Interviewer: What chemical problem does this site on Selenoprotein W from Nitzschia inconspicua pose?

Designer: A binder must accommodate an acidic helix with small hydrophobic patches, beside a loop carrying both charges. No design here has been made or assayed; structures and binding effects alike are predictions.

Interviewer: The target sequence is MTKLKVQVQYCGYGKYYRGLKKWLEEQPDLADQIEIEGVEDRGVTGNFEIRIGPDRKLIHSKRTRGQGRAESTQERAVIAELIQDYIDENQ

The starting antibody Fv is VH: EVQLVESGGGLVQPDGSLRLSCAVSGYSITRGYFWNWIRQTPGKGLEWVASVTYRGNTFYNPSVKGRITISRDGSKNTFYLQMNSLRAEDTAVYYCAKRASPFTPFALDVWGQGTLVTVSS VL: DIQLTQSPSSLSASVGDRVTITCRASKSDSEYLSHYLNWYQQKPGRAPKLLIYAASRLQSGVPSRFSGSGSGTDFTLTISSLQPEDFATYYCQQTYSDTQTFGQGTKVEIK

Co-folded model of the target and the binder:
């Protein structure tokens, strides 16, 4: 079973990327099903953008949806639930 | 279009129990969003109590941990607040409310009318 | 644990006045607290109504005379020209921390 790719694209927010990555990897229902990759932008872009799967479905966007850097447990839970929805729909 | 209606409030003795219900119409509570209980008192104002997600995950205010449980029944499109070991400070109007969208961090856009819980002495 | 303090606790104003209400957070662990700061209006006997989310974004159906601004620990709700239906209590809310909190409210009364 191939793990689902989760890409976090960010600009200067490495601390927040690492925090989210650690949190998601601690979730028992997700840890064995996902592979999390960070892509740091060159220059100042304002991005903190999360895309999943081969179709690169956008599930979180600071730039286009006014969302933050996934800092609260509840915001992280939304991200986790959207990932789980994707897994359930694309098995 | 989405409507929330609380029920189950009333007068209860200290250390007693009460279950509140929030009936939801116009949207399935297992399809999306977070479903929330908020209470309001003259002394403490508005206070978040608990949330349950469309996938069934739960979150609680530490002030109510161990005494209050949020749950849901997708077949009745209803979520609940079970309150045990009730105290005077639990006297409040209890509202249920829906989170505005999966993209808006926990802003609450649809609220019920509220149900009063009074813990007597 | 983020406490929100609103100022003033109450005010009296006339129709047509510009009204400004502030909300101050006890701390900000993030420069992005504004993404998690919301404003509500509540009339007696009614549930709160969402006005502003993410500090400055206007909820659908809310009149453009309402606006929000702020960053760091200081946030402001402004009503540019007060209308008769705007006499109410206003609350800020933060959802940044794991425990959501509300300000104590600001009552806007007719002068």
């Amino acid at each position: 079973m191939t793990k689902l790719k989760v890409q976090v694209q960010y600009c200067g927010y490495g601390k927040y990327y690492r925090g989210l990555k650690k949190w998601l990897e601690e979730q028992p229902d997700l840890a064995d099903q996902i592979e999390i990759e960070g892509v740091e932008d060159r220059g100042v872009t304002g991005n903190f953008e999360i895309r999943i799967g081969p179709d690169r479905k956008l599930i979180h966007s600071k730039r286009t949806r006014g969302q933050g850097r996934a800092e609260s447990t509840q915001e992280r839970a939304v991200i986790a639930e959207l990932i789980q929805d994707y897994i359930d729909e694309n098995q | 279009e989405v409507q929330l209606v609380e029920s189950g409030g009333g007068l209860v003795q200290p250390d007693g129990s009460l279950r509140l219900s929030c009936a939801v119409s116009g949207y399935s509570i297992t399809r999306g969003y977070f479903w929330n209980w908020i209470r309001q008192t003259p002394g403490k104002g508005l206070e978040w109590v608990a949330s349950v997600t469309y996938r069934g995950n739960t979150f609680y205010n530490p002030s109510v941990k161990g005494r209050i449980t949020i749950s849901r029944d997708g077949s009745k499109n209803t979520f609940y607040l079970q309150m045990n070991s009730l105290r005077a400070e639990d006297t409040a109007v209890y509202y249920c409310a829906k989170r505005a969208s999966p993209f808006t961090p926990f802003a609450l856009d649809v609220w019920g009318q509220g149900t009063l819980v009074t813990v007597s002495s | 644990d983020i406490q929100l303090t609103q100022s003033p606790s109450s005010l009296s104003a006339s129709v047509g006045d510009r009204v400004t209400i502030t909300c101050r957070a006890s701390k900000s662990d993030s420069e992005y607290l504004s993404h998690y700061l919301n404003w509500y209006q509540q009339k007696p006997g009614r549930a709160p109504k969402l006005l502003i989310y993410a500090a400055s974004r206007l909820q659908s159906g809310v009149p453009s005379r309402f606006s929000g601004s702020g960053s760091g620990t200081d946030f402001t709700l402004t009503i540019s020209s007060l209308q008769p239906e705007d006499f109410a209590t206003y609350y800020c809310q933060q959802t940044y921390s794991d425990t959501q909190t509300f300000g104590q409210g600001t009552k806007v009364e007719i002068k």

Numbering is sequential along each chain; H: and L: mark the antibody's heavy and light chains, and target residues have no prefix. What happens with L:Ser30→Ala and L:Tyr36→Arg?

Designer: The serine hydrogen-bonds to Arg69; the tyrosine rests on Gly68 and hydrogen-bonds to Glu75. Predicted affinity falls. The variant cannot be placed reliably, so its contacts offer no explanation.

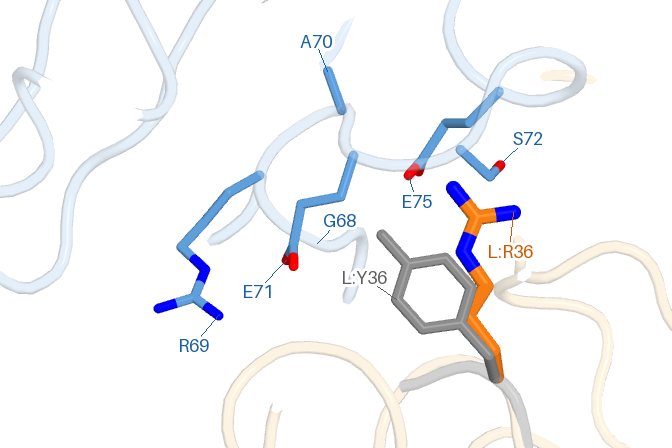
L:Tyr36→Arg, overlaid on the earlier pose near Gly68 and Glu75, with the old side chain gray, the new orange and target residues blue. Only one of the repeated predictions is pictured each time, with dashes for its possible hydrogen bonds; the description keeps to bonds found in a majority of the models.

Interviewer: And H:Thr53→Lys with L:Tyr36→His?

Designer: The threonine packs against and hydrogen-bonds to Glu81, while the tyrosine meets Gly68 and Glu75. The predicted effect is strongly negative, again without a trustworthy pose. Lysine may be too long here, but either replacement could be responsible.

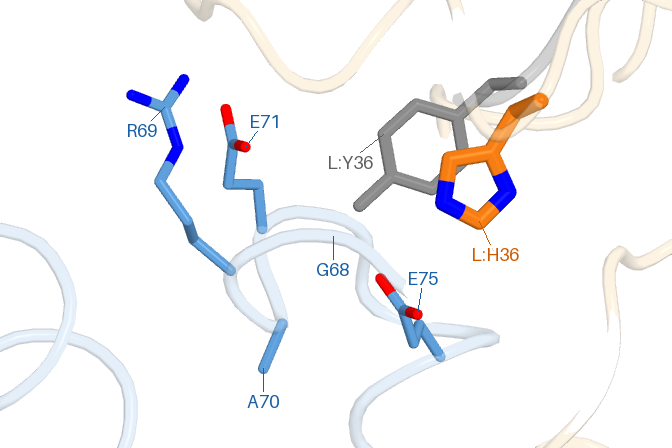
L:Tyr36→His, overlaid on the earlier pose near Gly68 and Glu75.

Interviewer: What about H:Arg55→Gln and L:Tyr96→Phe?

Designer: The arginine forms salt bridges with Asp85 and Asp88; the tyrosine hydrogen-bonds to Glu71. This is expected to be a much weaker binder. Its placement is uncertain, though removing partners for three carboxylates is a plausible cause.

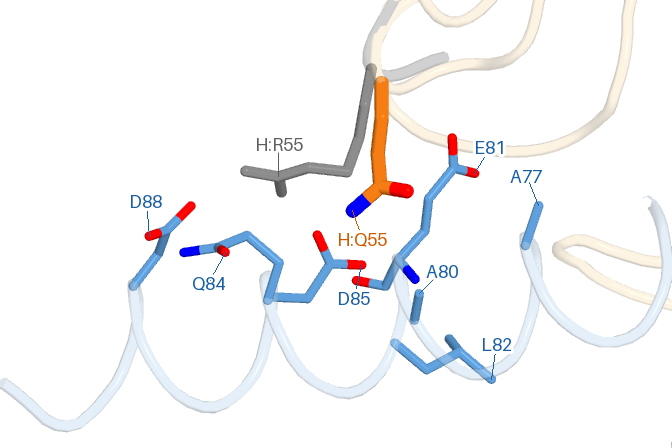
H:Arg55→Gln, overlaid on the earlier pose near Asp85 and Asp88.

Interviewer: How does H:Tyr54→Arg fare?

Designer: The tyrosine lies against Glu81 and Asp85, hydrogen-bonding to the latter. Predicted affinity rises, making this the current lead. Arginine forms a salt bridge with Asp85, probably suiting the acidic helix, and a backbone hydrogen bond with Glu81. Nearby, H:Pro102 and H:Pro105 gain contacts while H:Phe106 loses some.

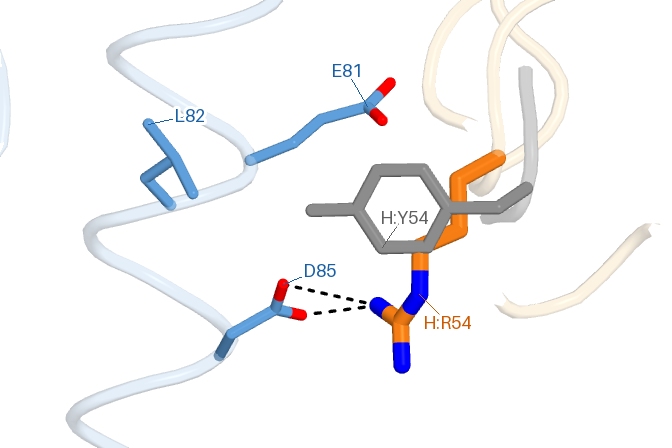
H:Tyr54→Arg beside Glu81 and Asp85.

Interviewer: Then L:Tyr96→Lys with L:Gln100→Trp?

Designer: In the current lead, the tyrosine hydrogen-bonds to Glu71 and the glutamine only grazes Gln74. The predicted effect is positive, and both replacements are kept. Lysine pairs with Glu71, despite the like charge of Arg69 nearby, and tryptophan packs against Gln74. Either the ion pair or the broader ring could account for the gain.

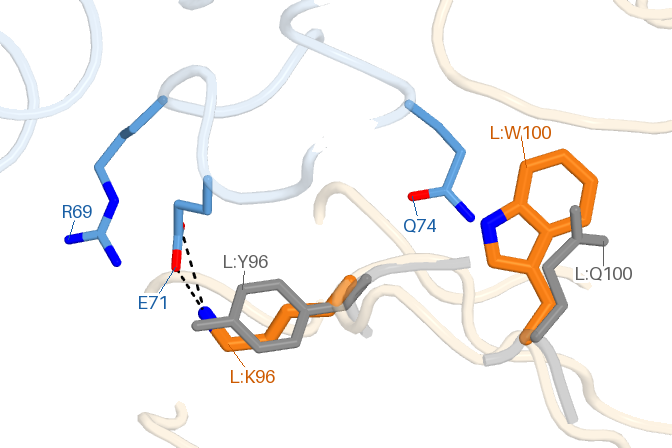
L:Tyr96→Lys and L:Gln100→Trp with Arg69, Glu71 and Gln74.

Interviewer: What does L:His35→Ser do?

Designer: The histidine touches Lys62 and the loop from Gly66 to Gly68, hydrogen-bonding to the backbone of Gly66 and Gln67. Predicted affinity is about the same, so histidine stays. Serine keeps those bonds, suggesting that the ring's packing adds little.

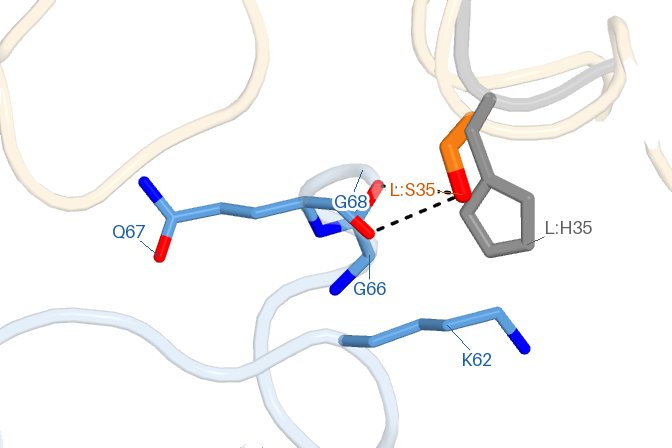
L:His35→Ser near Lys62, Gly66, Gln67 and Gly68.

Interviewer: Suppose the step is H:Arg54→Tyr with H:Asn57→Tyr?

Designer: The arginine pairs with Asp85, and the asparagine hydrogen-bonds to Glu81. Predicted affinity is higher, and this becomes the current lead. H:Tyr54 recovers its original contacts, while H:Tyr57 spreads across Trp23, Ala77, Ala80 and Glu81. Covering that largely nonpolar patch may outweigh the lost salt bridge and some lost H:Pro102 and H:Phe103 contacts, though neither replacement is isolated in this step.

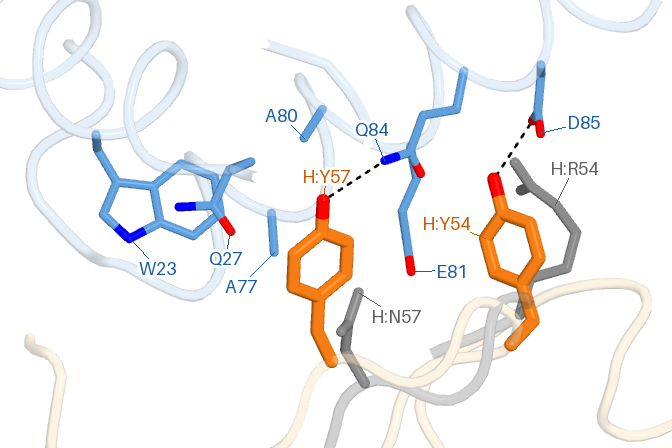
H:Asn57→Tyr and H:Arg54→Tyr near Trp23, Ala77, Ala80, Glu81 and Asp85.

Interviewer: And H:Phe34→Trp with H:Thr53→Ser?

Designer: The phenylalanine sits on Gln74 and Val78, the threonine on Glu81. The predicted effect is neutral, and neither is kept. Tryptophan adds contact with Ala77 and a hydrogen bond to Glu81; serine keeps threonine's hydrogen bond but loses its packing.

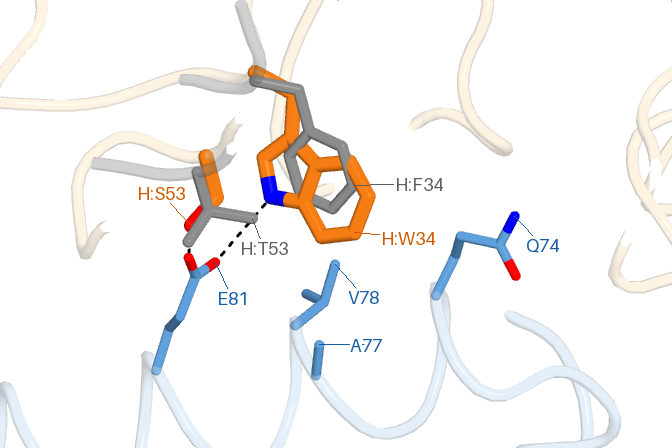
H:Phe34→Trp and H:Thr53→Ser near Gln74, Ala77, Val78 and Glu81.

Interviewer: What about H:Phe34→Trp alone?

Designer: Again the old ring touches Gln74 and Val78. Predicted affinity holds level, so phenylalanine remains. Tryptophan makes the same extra contacts without evident benefit, which also implies that serine at H:53 costs little.

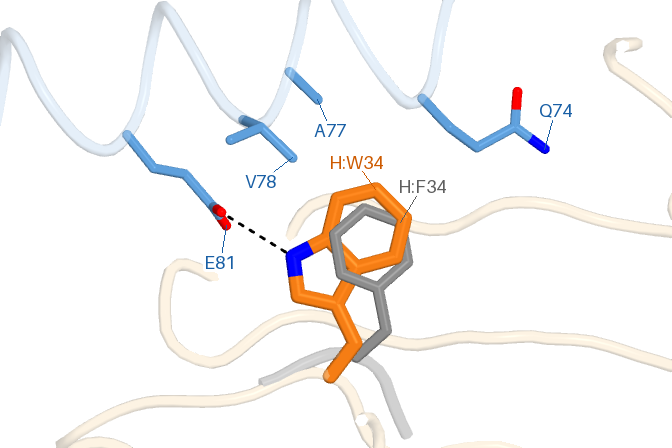
H:Phe34→Trp near Gln74, Ala77, Val78 and Glu81.

Interviewer: How about H:Tyr57→His and L:Ser97→Gly?

Designer: The tyrosine covers Trp23, Ala77, Ala80 and Glu81; the serine just brushes Ser72 and Gln74. The variant is expected to be a weaker binder. Histidine hydrogen-bonds to Glu81 but abandons the nonpolar patch, a likely cost. Glycine stays marginal, though its flexibility could matter.

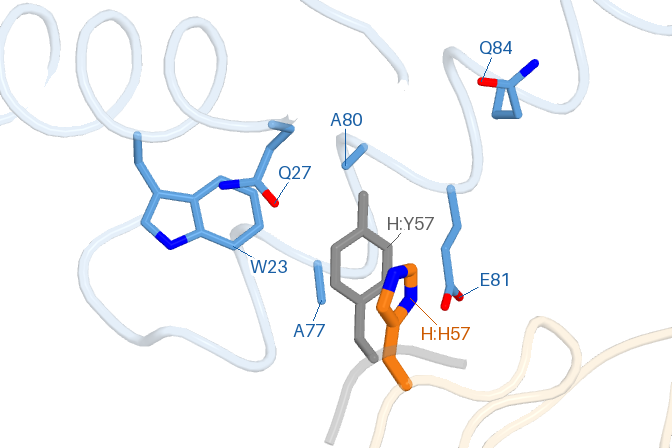
H:Tyr57→His near Trp23, Ala77, Ala80 and Glu81.

Interviewer: What follows from H:Phe34→Leu with H:Arg55→Val?

Designer: The phenylalanine rests on Gln74 and Val78. The arginine lies along Glu81 and Gln84 and pairs with Asp85 and Asp88. Predicted affinity falls sharply. Leucine makes no lasting contact and valine touches only Glu81, so lost packing and lost salt bridges may both contribute.

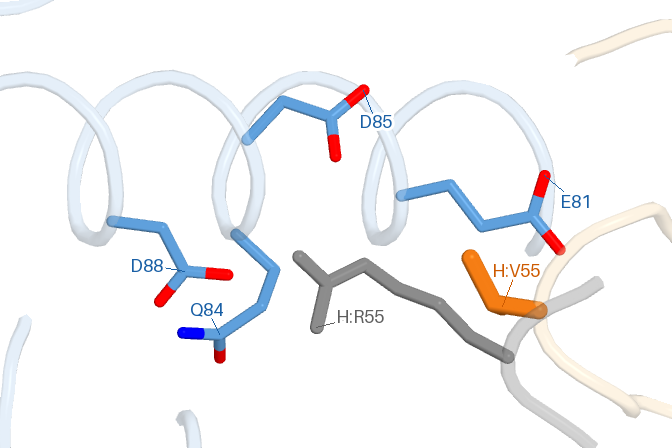
H:Arg55→Val near Glu81, Gln84, Asp85 and Asp88.

Interviewer: And H:Tyr57→Thr with L:Trp100→Gln?

Designer: The tyrosine covers the Trp23 patch, and the tryptophan lies against Gln74. Predicted affinity is far lower. Threonine hydrogen-bonds to Glu81 and glutamine to Gln74, but these bonds apparently cannot make up for the packing of the two rings together.

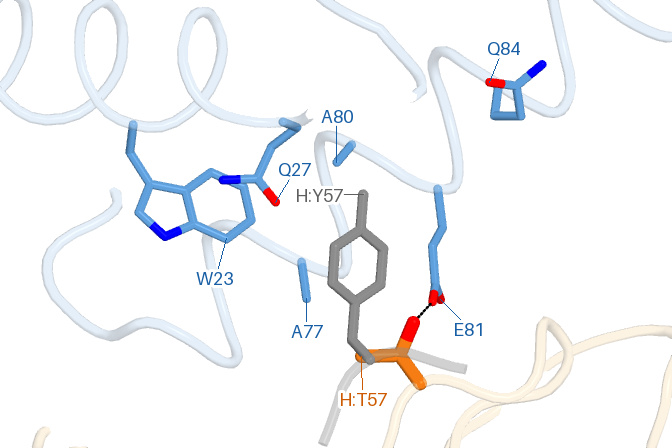
H:Tyr57→Thr near Trp23, Ala77, Ala80 and Glu81.

Interviewer: What does H:Thr104→Ser change?

Designer: The threonine has no persistent target contact. Predicted affinity is essentially unchanged, and threonine stays. Serine makes no lasting contact either, which probably explains the indifference, although H:Tyr57 loses touch with Ala80.

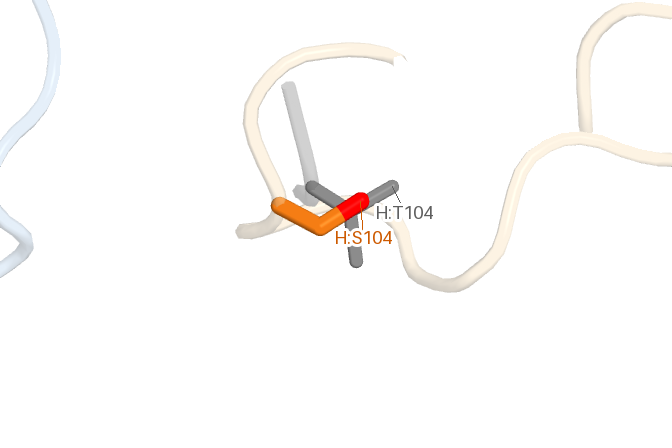
H:Thr104→Ser, with no target residue close enough to draw.

Interviewer: Take H:Phe106→Arg with L:Ser97→Asn.

Designer: The phenylalanine packs against Gln74 and Val78, while the serine skims Ser72 and Gln74. The predicted effect is heavily negative. Arginine finds no stable partner, asparagine scarcely reaches Gln74, and L:Tyr36 loses its bond to Glu75. Putting a charge by nonpolar Val78 may be the trouble, though asparagine could share the blame.

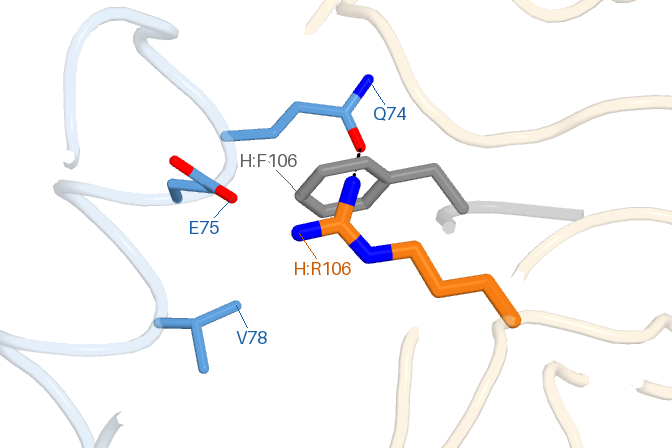
H:Phe106→Arg near Gln74, Glu75 and Val78.

Interviewer: What about H:Arg99→Pro?

Designer: The arginine makes only glancing contact with Val78. Predicted affinity is lower. Proline has no steady contact, and H:Tyr54 loses Glu81 and Asp85, although H:Arg55 and L:Tyr36 gain bonds. Proline's restricted backbone may reshape its loop and disturb neighbors.

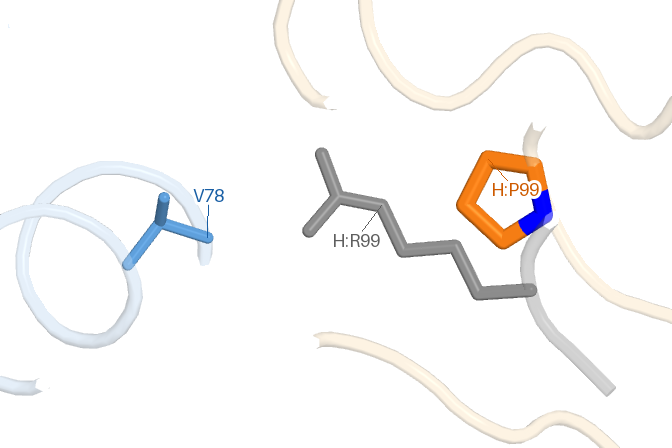
H:Arg99→Pro near Val78.

Interviewer: And H:Tyr54→Lys with H:Phe59→Ile?

Designer: The tyrosine meets Glu81 and Asp85; the phenylalanine covers Thr73, Gln74 and Ala77. A weaker binder is expected. Lysine pairs with Asp85 and H:Tyr33 gains contacts, but isoleucine misses Ala77, and H:Tyr57 loses Ala80 and Glu81. Since arginine at H:54 is favorable in an earlier step, reduced packing seems a likelier cause than positive charge.

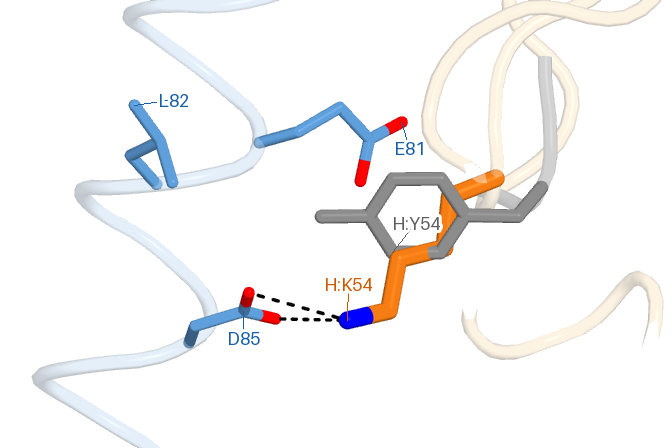
H:Tyr54→Lys near Glu81, Leu82 and Asp85.

Interviewer: Which design comes out best overall?

Designer: The one carrying H:Asn57→Tyr, L:Tyr96→Lys and L:Gln100→Trp, with H:Tyr54 restored. Its predicted affinity is far higher than the starting design's, and its interface is modelled with confidence.

Its sequence is VH: EVQLVESGGGLVQPDGSLRLSCAVSGYSITRGYFWNWIRQTPGKGLEWVASVTYRGYTFYNPSVKGRITISRDGSKNTFYLQMNSLRAEDTAVYYCAKRASPFTPFALDVWGQGTLVTVSS VL: DIQLTQSPSSLSASVGDRVTITCRASKSDSEYLSHYLNWYQQKPGRAPKLLIYAASRLQSGVPSRFSGSGSGTDFTLTISSLQPEDFATYYCQQTKSDTWTFGQGTKVEIK

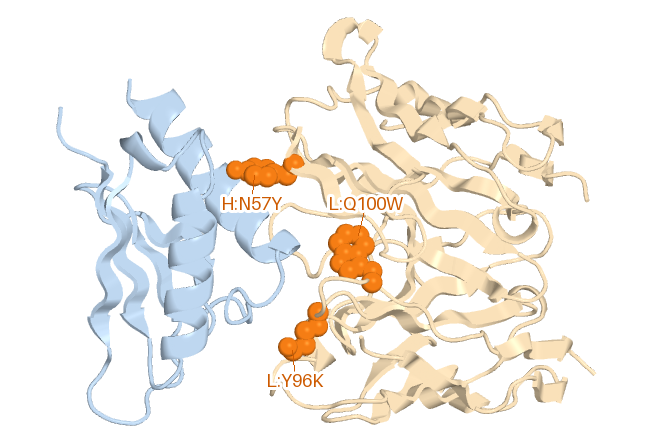
The final complex, with the target pale blue, the binder pale orange and side chains differing from the start as orange spheres.

Interviewer: So what does this target want from a binder?

Designer: The predictions favor aromatic cover along the helix: H:Tyr57 over Trp23, Ala77 and Ala80, H:Phe59 beside Thr73, H:Phe106 and either phenylalanine or tryptophan at H:34 over Val78, and L:Trp100 against Gln74.

They also favor well-placed partners for the carboxylates: H:Arg55 for Asp85 and Asp88, L:Lys96 for Glu71, L:Tyr36 for Glu75, and a small hydroxyl side chain at H:53 for Glu81. Tyrosine or arginine at H:54 can engage Asp85, while L:35 and H:104 tolerate serine.

They disfavor shrinking the helix-facing rings, removing the charge at H:55, and putting proline at H:99 or arginine at H:106. Much of this rests on paired replacements, so the overall pattern is firmer than any one residue's share.